# Substitutions in a minibinder against lactoylglutathione lyase

The target is lactoylglutathione lyase from Pseudomonadota, an enzyme that helps detoxify methylglyoxal. Its site spans helices and neighbouring loops, mixing charged side chains with hydrophobic patches. The binder is a helical protein of 88 residues. All structures and binding outcomes here are computed, with none measured in the lab.

Target sequence: MRILHTMIRVNNLDESIKFYEDFFSMQVLRRQDYPEGKFSLAFIGYGDEQSNTVIELTHNWETTDYYDHGNAFGHIAIEVDDAYQTCDDIKKMGGKVLREAGPMMHGTIVIAFIEDPNGYKIELIQKGTY

Starting binder: SKLTESEREQAYKILQLIADNEKFKELFDKSPKSKRKARYAIFRLANLAKHFPPDEREKVKKAIKDFVEENRDFFSDEEYKKLMKELR

The predicted pose of the binder on its target:
């Protein structure tokens, strides 16, 4: 048994794909339109879906409002090469850094928190520090 | 749907970045990775432009179109077509 994916709803599918491609070097592994249901799916990640957990992006074509994310779901964590550089890149374009890159209190693991274009919290964990 | 406070701040930041072409190139035209992130910012602004108040929306769209045309070589043909479609 394995986790196949986690799903998030997005307001603009192409924008969300480009965000994860350009900041996290993800690839679109599978993309499909469902005209009768009026939605599109994109499966993004690293490697292939048969051996890797992916993110499912769901775009409902008729949505015009922002989604309510609630207060119980926390975040998705992504391993990055340089959390400081990623935060700097996000800030340069006015993106939101929720927690600046740095070591955890009383620890050596370097983390940060940012928001994606939909407002989802993303934890950055620097490779080699955990 | 309206811009959130955070989205408005982001949109104005990107608008400031594209207002000065020389400064934009100094900040972002340094590496393929830097260029990709800069191109994302333009797509982000194009998507946010639709949520500006009607009296501002066309001015924002025009600013983006003018920047894209002035910097045509910064975008692939596919990226240019997507941006121009988004900005119609």
């Amino acid at each position: 048994m394995r986790i196949l994916h986690t799903m998030i709803r997005v307001n603009n599918l192409d924008e969300s794909i480009k965000f994860y491609e350009d900041f996290f070097s993800m690839q679109v592994l599978r993309r499909q339109d469902y005209p009768e249901g009026k939605f599109s799916l994109a499966f993004i990640g690293y490697g292939d879906e048969q051996s890797n957990t992916v993110i499912e992006l769901t775009h409902n074509w008729e949505t015009t409002d922002y989604y309510d994310h609630g207060n119980a779901f926390g975040h998705i964590a992504i391993e990055v090469d340089d959390a400081y550089q990623t935060c700097d890149d996000i800030k340069k374009m006015g993106g939101k850094v929720l927690r600046e890159a740095g070591p955890m209190m009383h620890g050596t693991i370097v983390i940060a928190f940012i928001e994606d274009p939909n407002g989802y919290k993303i934890e950055l964990i620097q490779k080699g520090t955990y | 749907s309206k811009l959130t406070e955070s989205e408005r701040e982001q949109a104005y930041k990107i608008l400031q970045l594209i207002a000065d072409n020389e400064k934009f190139k100094e900040l972002f035209d340094k590496s393929p990775k830097s260029k990709r992130k800069a191109r994302y910012a333009i797509f982000r602004l194009a998507n946010l432009a639709k949520h500006f108040p009607p009296d501002e929306r066309e001015k924002v769209k025009k600013a983006i179109k003018d920047f894209v045309e002035e910097n045509r070589d910064f975008f692939s043909d596919e990226e240019y077509k997507k941006l121009m479609k988004e900005l119609r």

The binder's third helix lies across the site, with Tyr40 against the target's Glu15, Lys18, Phe19, Phe23 and Met93. Target residues are always identified as such; all others belong to the binder. Each candidate is made from, and compared with, the running best, initially the starting binder.

## Phe43Met

Q: How is the predicted favourability of binding affected by Phe43Met?

A: It goes down sharply. Phe43, in the third helix, rests against the target's Lys18. The methionine candidate cannot be placed reliably on the target, so its contacts offer no explanation. Phe43 stays.

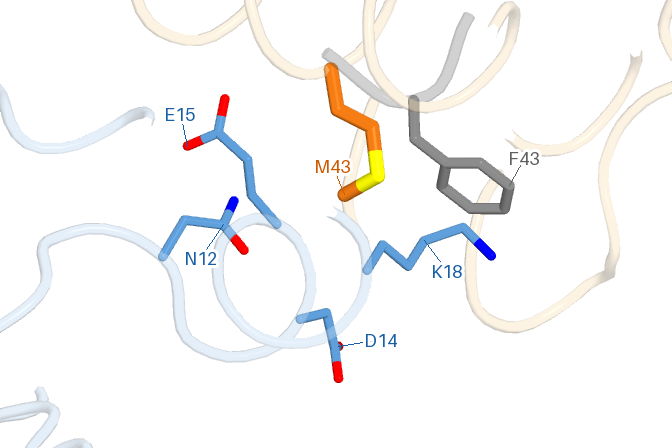
Phe43Met near the target's Asn12, Asp14, Glu15 and Lys18, with the old side chain gray, the new one orange and target residues blue. Here and below, any dashes link polar atoms that lie close in one sampled model; only those that persist from model to model count as bonds in the text.

## Asn47Gln

Q: What's the likely effect of Asn47Gln?

A: Likely a large loss in binding. Asn47, a turn further along, hydrogen-bonds to the target's Asn12 and Glu15. Glutamine's extra carbon may misplace the amide, though the modelled complex is too uncertain to tell. Asn47 stays.

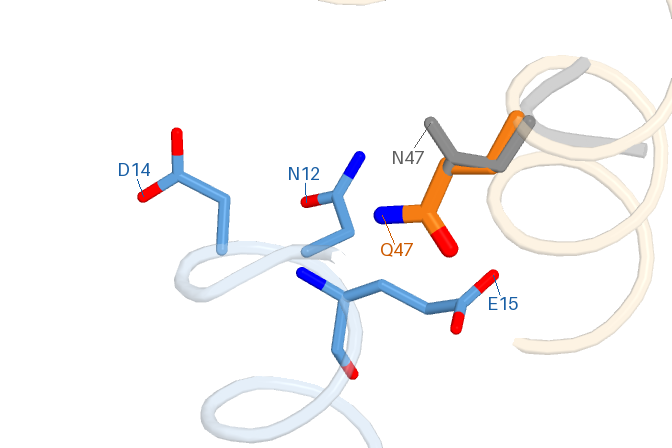
Asn47Gln, overlaid on the earlier design's pose, near the target's Asn12, Asp14 and Glu15.

## Glu7Gln

Q: How would you characterise the predicted outcome of Glu7Gln?

A: Improved binding. In the first helix, Gln7 still lies against the target's Tyr66 but lacks glutamate's hydrogen bond to it. Elsewhere, Arg44, Asn47 and Lys13 gain hydrogen bonds to the target's Tyr66, Asn11 and Lys91 backbone, respectively. A neutral side chain may settle better near the target's acidic Asp65. This becomes the running best.

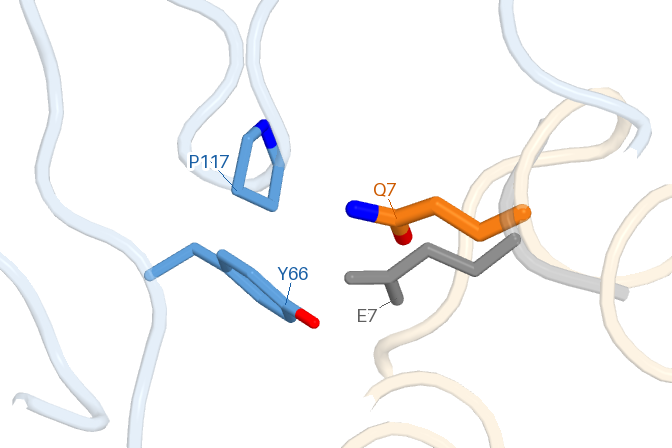
Glu7Gln beside the target's Tyr66 and Pro117.

## Lys37Ile

Q: True or false: the Lys37Ile candidate is predicted to bind less tightly than the running best.

A: False; it is predicted to bind more tightly. Lys37, in the third helix, touches the target's Asp22 and Phe23 and forms a salt bridge with its Asp89. Isoleucine keeps contact with the target's Phe23 and Asp89, while Lys33 takes over the salt bridge. A hydrophobic side chain plausibly suits the aromatic neighbour better. Ile37 is carried forward.

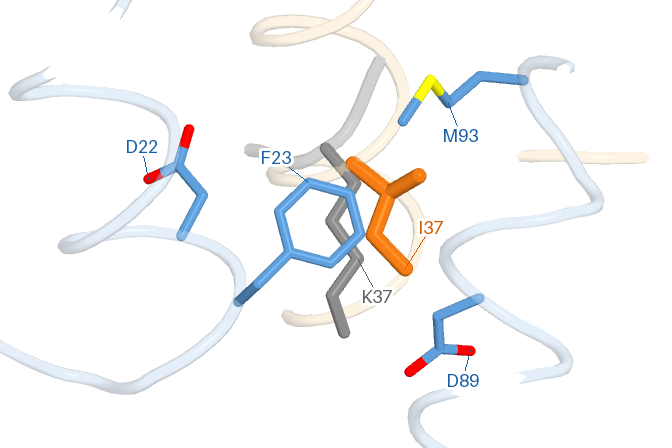
Lys37Ile among the target's Asp22, Phe23, Asp89 and Met93.

## Arg39Ala, Phe43Met and Glu79Asp

Q: How does computed binding respond to Arg39Ala, Phe43Met and Glu79Asp together?

A: It becomes more favourable. Ala39, like the arginine, only grazes the target's Lys18, and Asp79 in the fifth helix preserves the salt bridge to that lysine. Met43 touches the target's Glu15 as well as its Lys18.

Lys82 and Lys85 gain salt bridges to the target's Glu21 and Asp14, respectively, and Leu27 meets its Lys92, though Asn47 and His51 lose hydrogen bonds to the target's Asn11 and Thr64 backbone. Phe43Met fared badly alone in the starting binder, so its effect seems to depend on context. No single substitution can take the credit, and all three are carried forward.

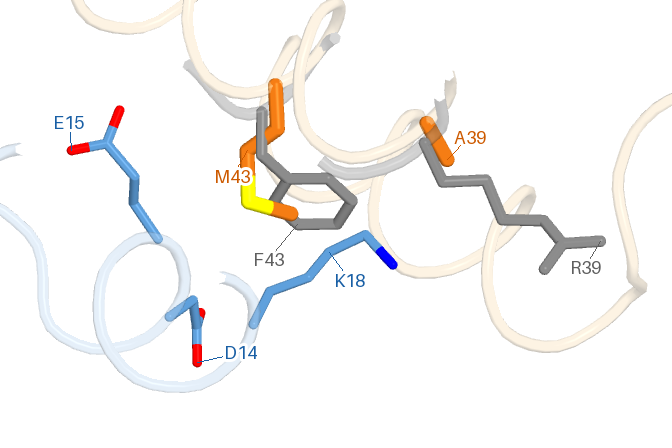
Phe43Met and Arg39Ala near the target's Asp14, Glu15 and Lys18.

## Asn47His

Q: What's the likely effect of Asn47His?

A: Likely a loss in binding. Histidine keeps the hydrogen bond to the target's Asn12 but not the one to its Glu15, and Glu86 loses its own bond to the target's Asn12. The ring probably cannot reproduce asparagine's geometry. Asn47 stays.

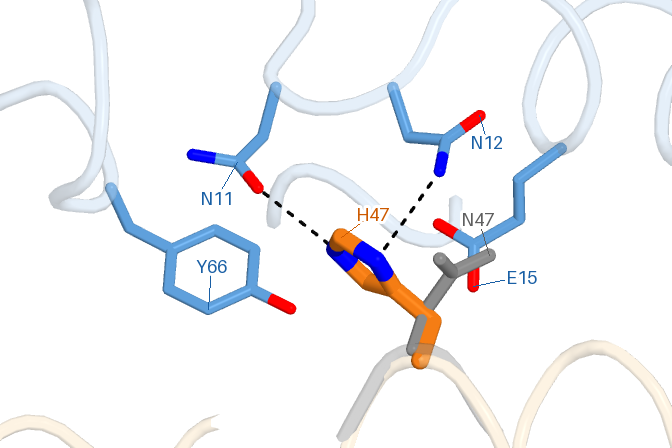
Asn47His among the target's Asn11, Asn12, Glu15 and Tyr66.

## Lys85Met

Q: What binding outcome is predicted for Lys85Met?

A: Essentially unchanged binding. Lys85, in the fifth helix, pairs with the target's Asp14 but also sits near its positive Arg31. Methionine makes no lasting contact, so attraction and repulsion may cancel as both disappear. Lys85 stays.

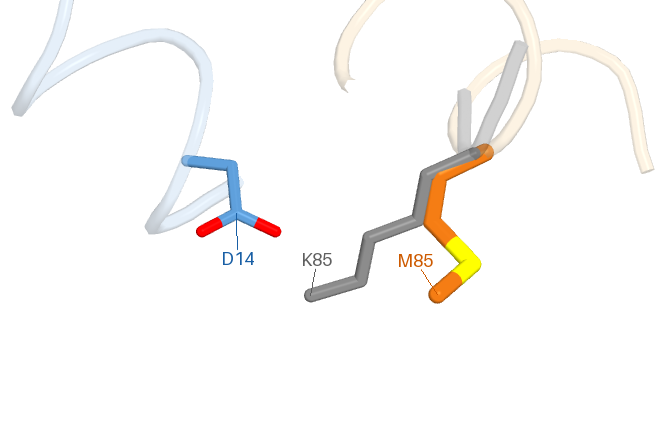
Lys85Met near the target's Asp14.

## Leu27Val

Q: True or false: Leu27Val is expected to weaken binding.

A: False; predicted binding is roughly equal. In the second helix, valine leans against the target's Lys92 as leucine does, so the smaller side chain appears sufficient. Leu27 stays.

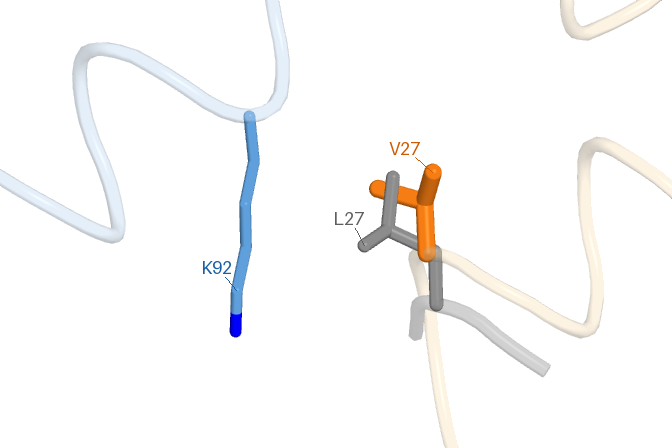
Leu27Val beside the target's Lys92.

## Lys85Asn

Q: How is the predicted favourability of binding affected by Lys85Asn?

A: It hardly moves. Asparagine only brushes the target's Asp14, giving up the salt bridge and the proximity to the target's Arg31. As with methionine, this suggests the charge brings little net benefit. Lys85 stays.

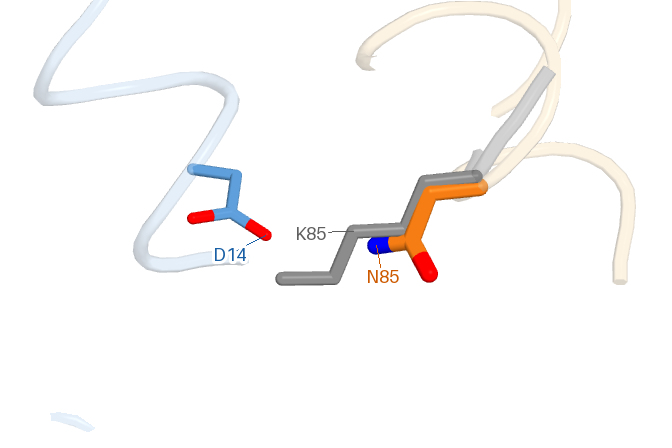
Lys85Asn near the target's Asp14.

## Lys50Glu

Q: What's the likely effect of Lys50Glu?

A: Likely no real change in binding. Lys50, in the third helix, scarcely reaches the target's Asn12, and glutamate has no persistent partner. The position seems too peripheral for charge reversal to matter. Lys50 stays.

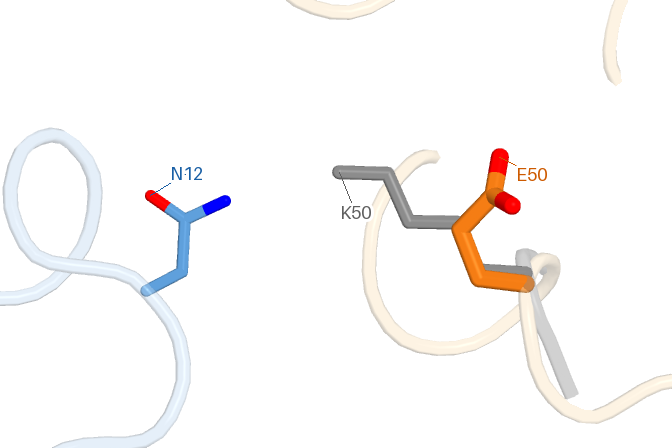
Lys50Glu near the target's Asn12.

## Lys13Leu

Q: How would you characterise the predicted outcome of Lys13Leu?

A: Binding is about the same. In the first helix, leucine gives up lysine's hydrogen bond to the target's Lys91 backbone, keeps contact with its Gly94 and adds its Met93. Hydrophobic contact may offset the lost bond. Lys13 stays.

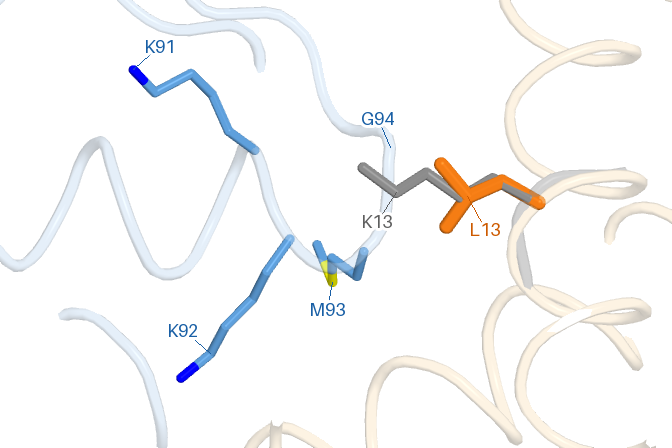
Lys13Leu beside the target's Lys91, Lys92, Met93 and Gly94.

## Asn47Arg

Q: True or false: the Asn47Arg candidate is predicted to bind less tightly than the running best.

A: True, and by a wide margin. Arginine forms a salt bridge with the target's Glu15 but loses asparagine's hydrogen bonds to that residue and the target's Asn12. Met43 also loses contact with the target's Glu15 and Lys18. The long side chain probably disturbs the local fit despite its complementary charge. Asn47 stays.

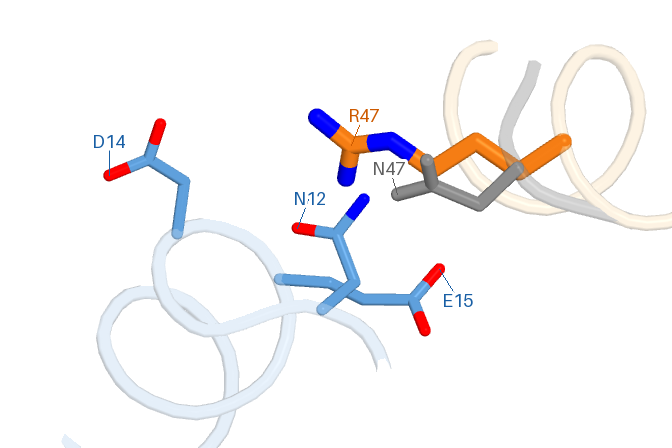
Asn47Arg near the target's Asn12, Asp14 and Glu15.

## Ser1Asn

Q: How does computed binding respond to Ser1Asn?

A: It is largely unaffected. The terminal serine hydrogen-bonds to the target's Asp65, whereas asparagine finds no stable contact. A bond from a presumably mobile chain end may be worth little. Ser1 stays.

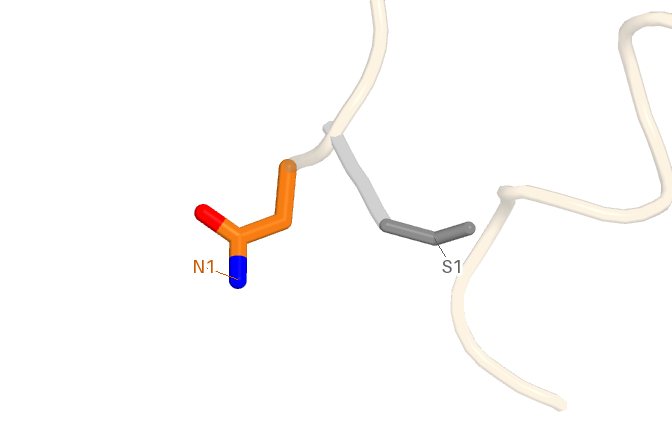
Ser1Asn, with the old binder overlaid on the new pose and no target residue close enough to draw.

## Leu27Gln

Q: What's the likely effect of Leu27Gln?

A: Likely no real change in binding. Glutamine only skims the target's Lys92, where leucine rests against it. Leu27 also loses this contact in the Lys85Met, Lys85Asn, Lys50Glu and Ser1Asn candidates at no evident cost, so it appears dispensable. Leu27 stays.

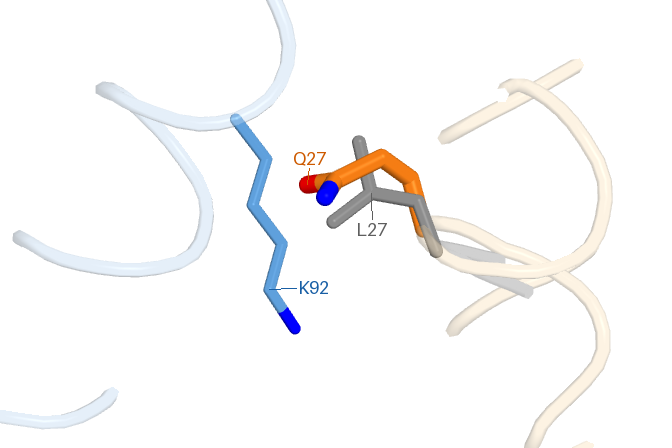
Leu27Gln beside the target's Lys92.

## Arg44Phe

Q: What binding outcome is predicted for Arg44Phe?

A: Severely impaired binding. Arg44, in the third helix, forms a salt bridge with the target's Glu15 and a hydrogen bond to its Pro117 backbone. Phenylalanine still touches the proline but can make neither polar interaction, which probably explains the loss. New contacts from the first helix do not compensate. Arg44 stays.

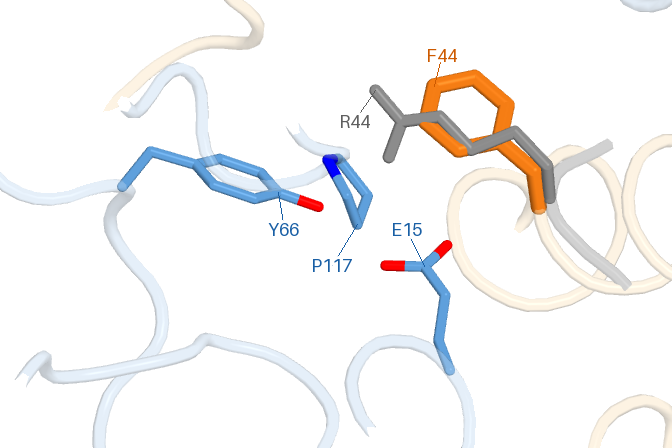
Arg44Phe among the target's Glu15, Tyr66 and Pro117.

## Ala39Lys, Met43Phe and Asn47Asp

Q: True or false: Ala39Lys, Met43Phe and Asn47Asp together are expected to weaken binding.

A: True; predicted binding is much weaker. Lys39 remains at the fringe of the target's Lys18, and Phe43 lacks methionine's contact with the target's Glu15. Asp47 hydrogen-bonds to the target's Asn12 and Tyr66 but puts negative charge beside its Glu15. Asp79 also loses its salt bridge. Repulsion is a plausible contributor, but the substitutions cannot be separated. None is kept.

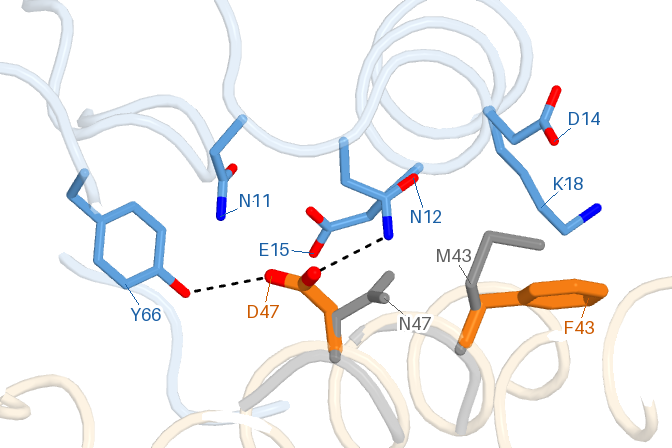
Asn47Asp and Met43Phe near the target's Asn12, Glu15, Lys18 and Tyr66.

## Met43Gln

Q: How is the predicted favourability of binding affected by Met43Gln?

A: It goes down. Glutamine still touches the target's Glu15 but no longer its Lys18, and Lys82 loses its salt bridge to the target's Glu21. In this background, methionine probably suits the hydrocarbon stems of the target's side chains better than an amide does. Met43 stays.

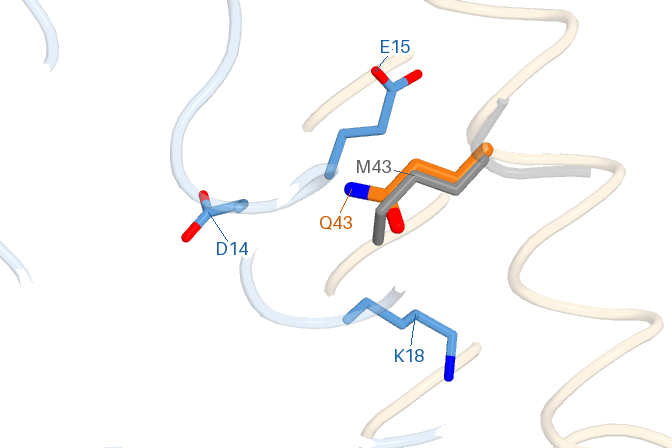
Met43Gln near the target's Asp14, Glu15 and Lys18.

## Arg36Gln, Ala39Gln and Lys85His

Q: What's the likely effect of combining Arg36Gln, Ala39Gln and Lys85His?

A: Likely a large loss in binding. In the third helix, Gln36 keeps arginine's contact with the target's Asp22, and Gln39 stays marginal to its Lys18. His85 gives up the salt bridge to the target's Asp14, and Lys82 loses its pairing with the target's Glu21. Other replacements of Lys85 are tolerated, and the contacts do not clearly explain so large a drop. None is kept.

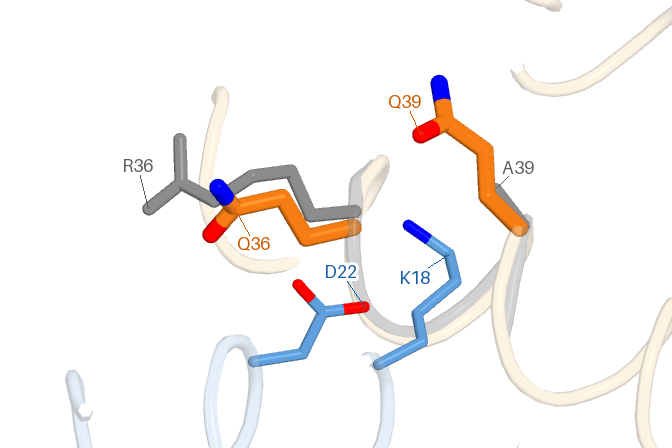
Arg36Gln and Ala39Gln near the target's Lys18 and Asp22.

## The overall best design

The best design carries Glu7Gln, Lys37Ile, Arg39Ala, Phe43Met and Glu79Asp. It is predicted to bind far better than the starting binder, with a confidently modelled interface.

Final binder: SKLTESQREQAYKILQLIADNEKFKELFDKSPKSKRIAAYAIMRLANLAKHFPPDEREKVKKAIKDFVEENRDFFSDEDYKKLMKELR

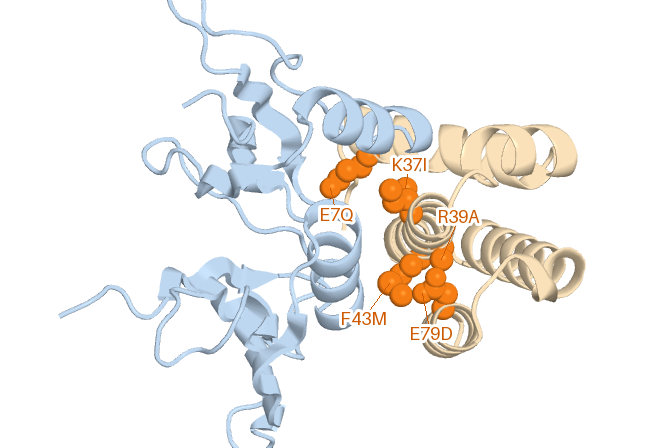
The whole final complex, with the target pale blue, the binder pale orange and side chains that differ from the start as orange spheres.

## What this target wants from a binder

The predictions favour an interface carried by the third helix, especially around the target's Glu15. They favour arginine at binder position 44, bridging the target's Glu15 and Pro117 backbone, and a compact, neutral asparagine at 47, bonding to its Asn12 and Glu15. Tyr40 makes broad contact, although no candidate tests it.

Hydrophobic isoleucine is favoured at 37, against the target's Phe23, and neutral glutamine at 7, against its Tyr66. Methionine suits 43, but is only seen to do so alongside the other retained substitutions. Asp79 and Lys82 supply complementary charges to the target's Lys18 and Glu21, though their individual worth is untested. Positions 1, 13, 27, 50 and 85 tolerate the single substitutions tried.

The predictions argue against larger side chains at 47, and possibly negative charge there, as well as phenylalanine at 44 and glutamine at 43. They also caution against judging a substitution by salt bridges alone: Arg47 gains one and is predicted to bind far worse, while Ile37 gives one up and is predicted to bind better.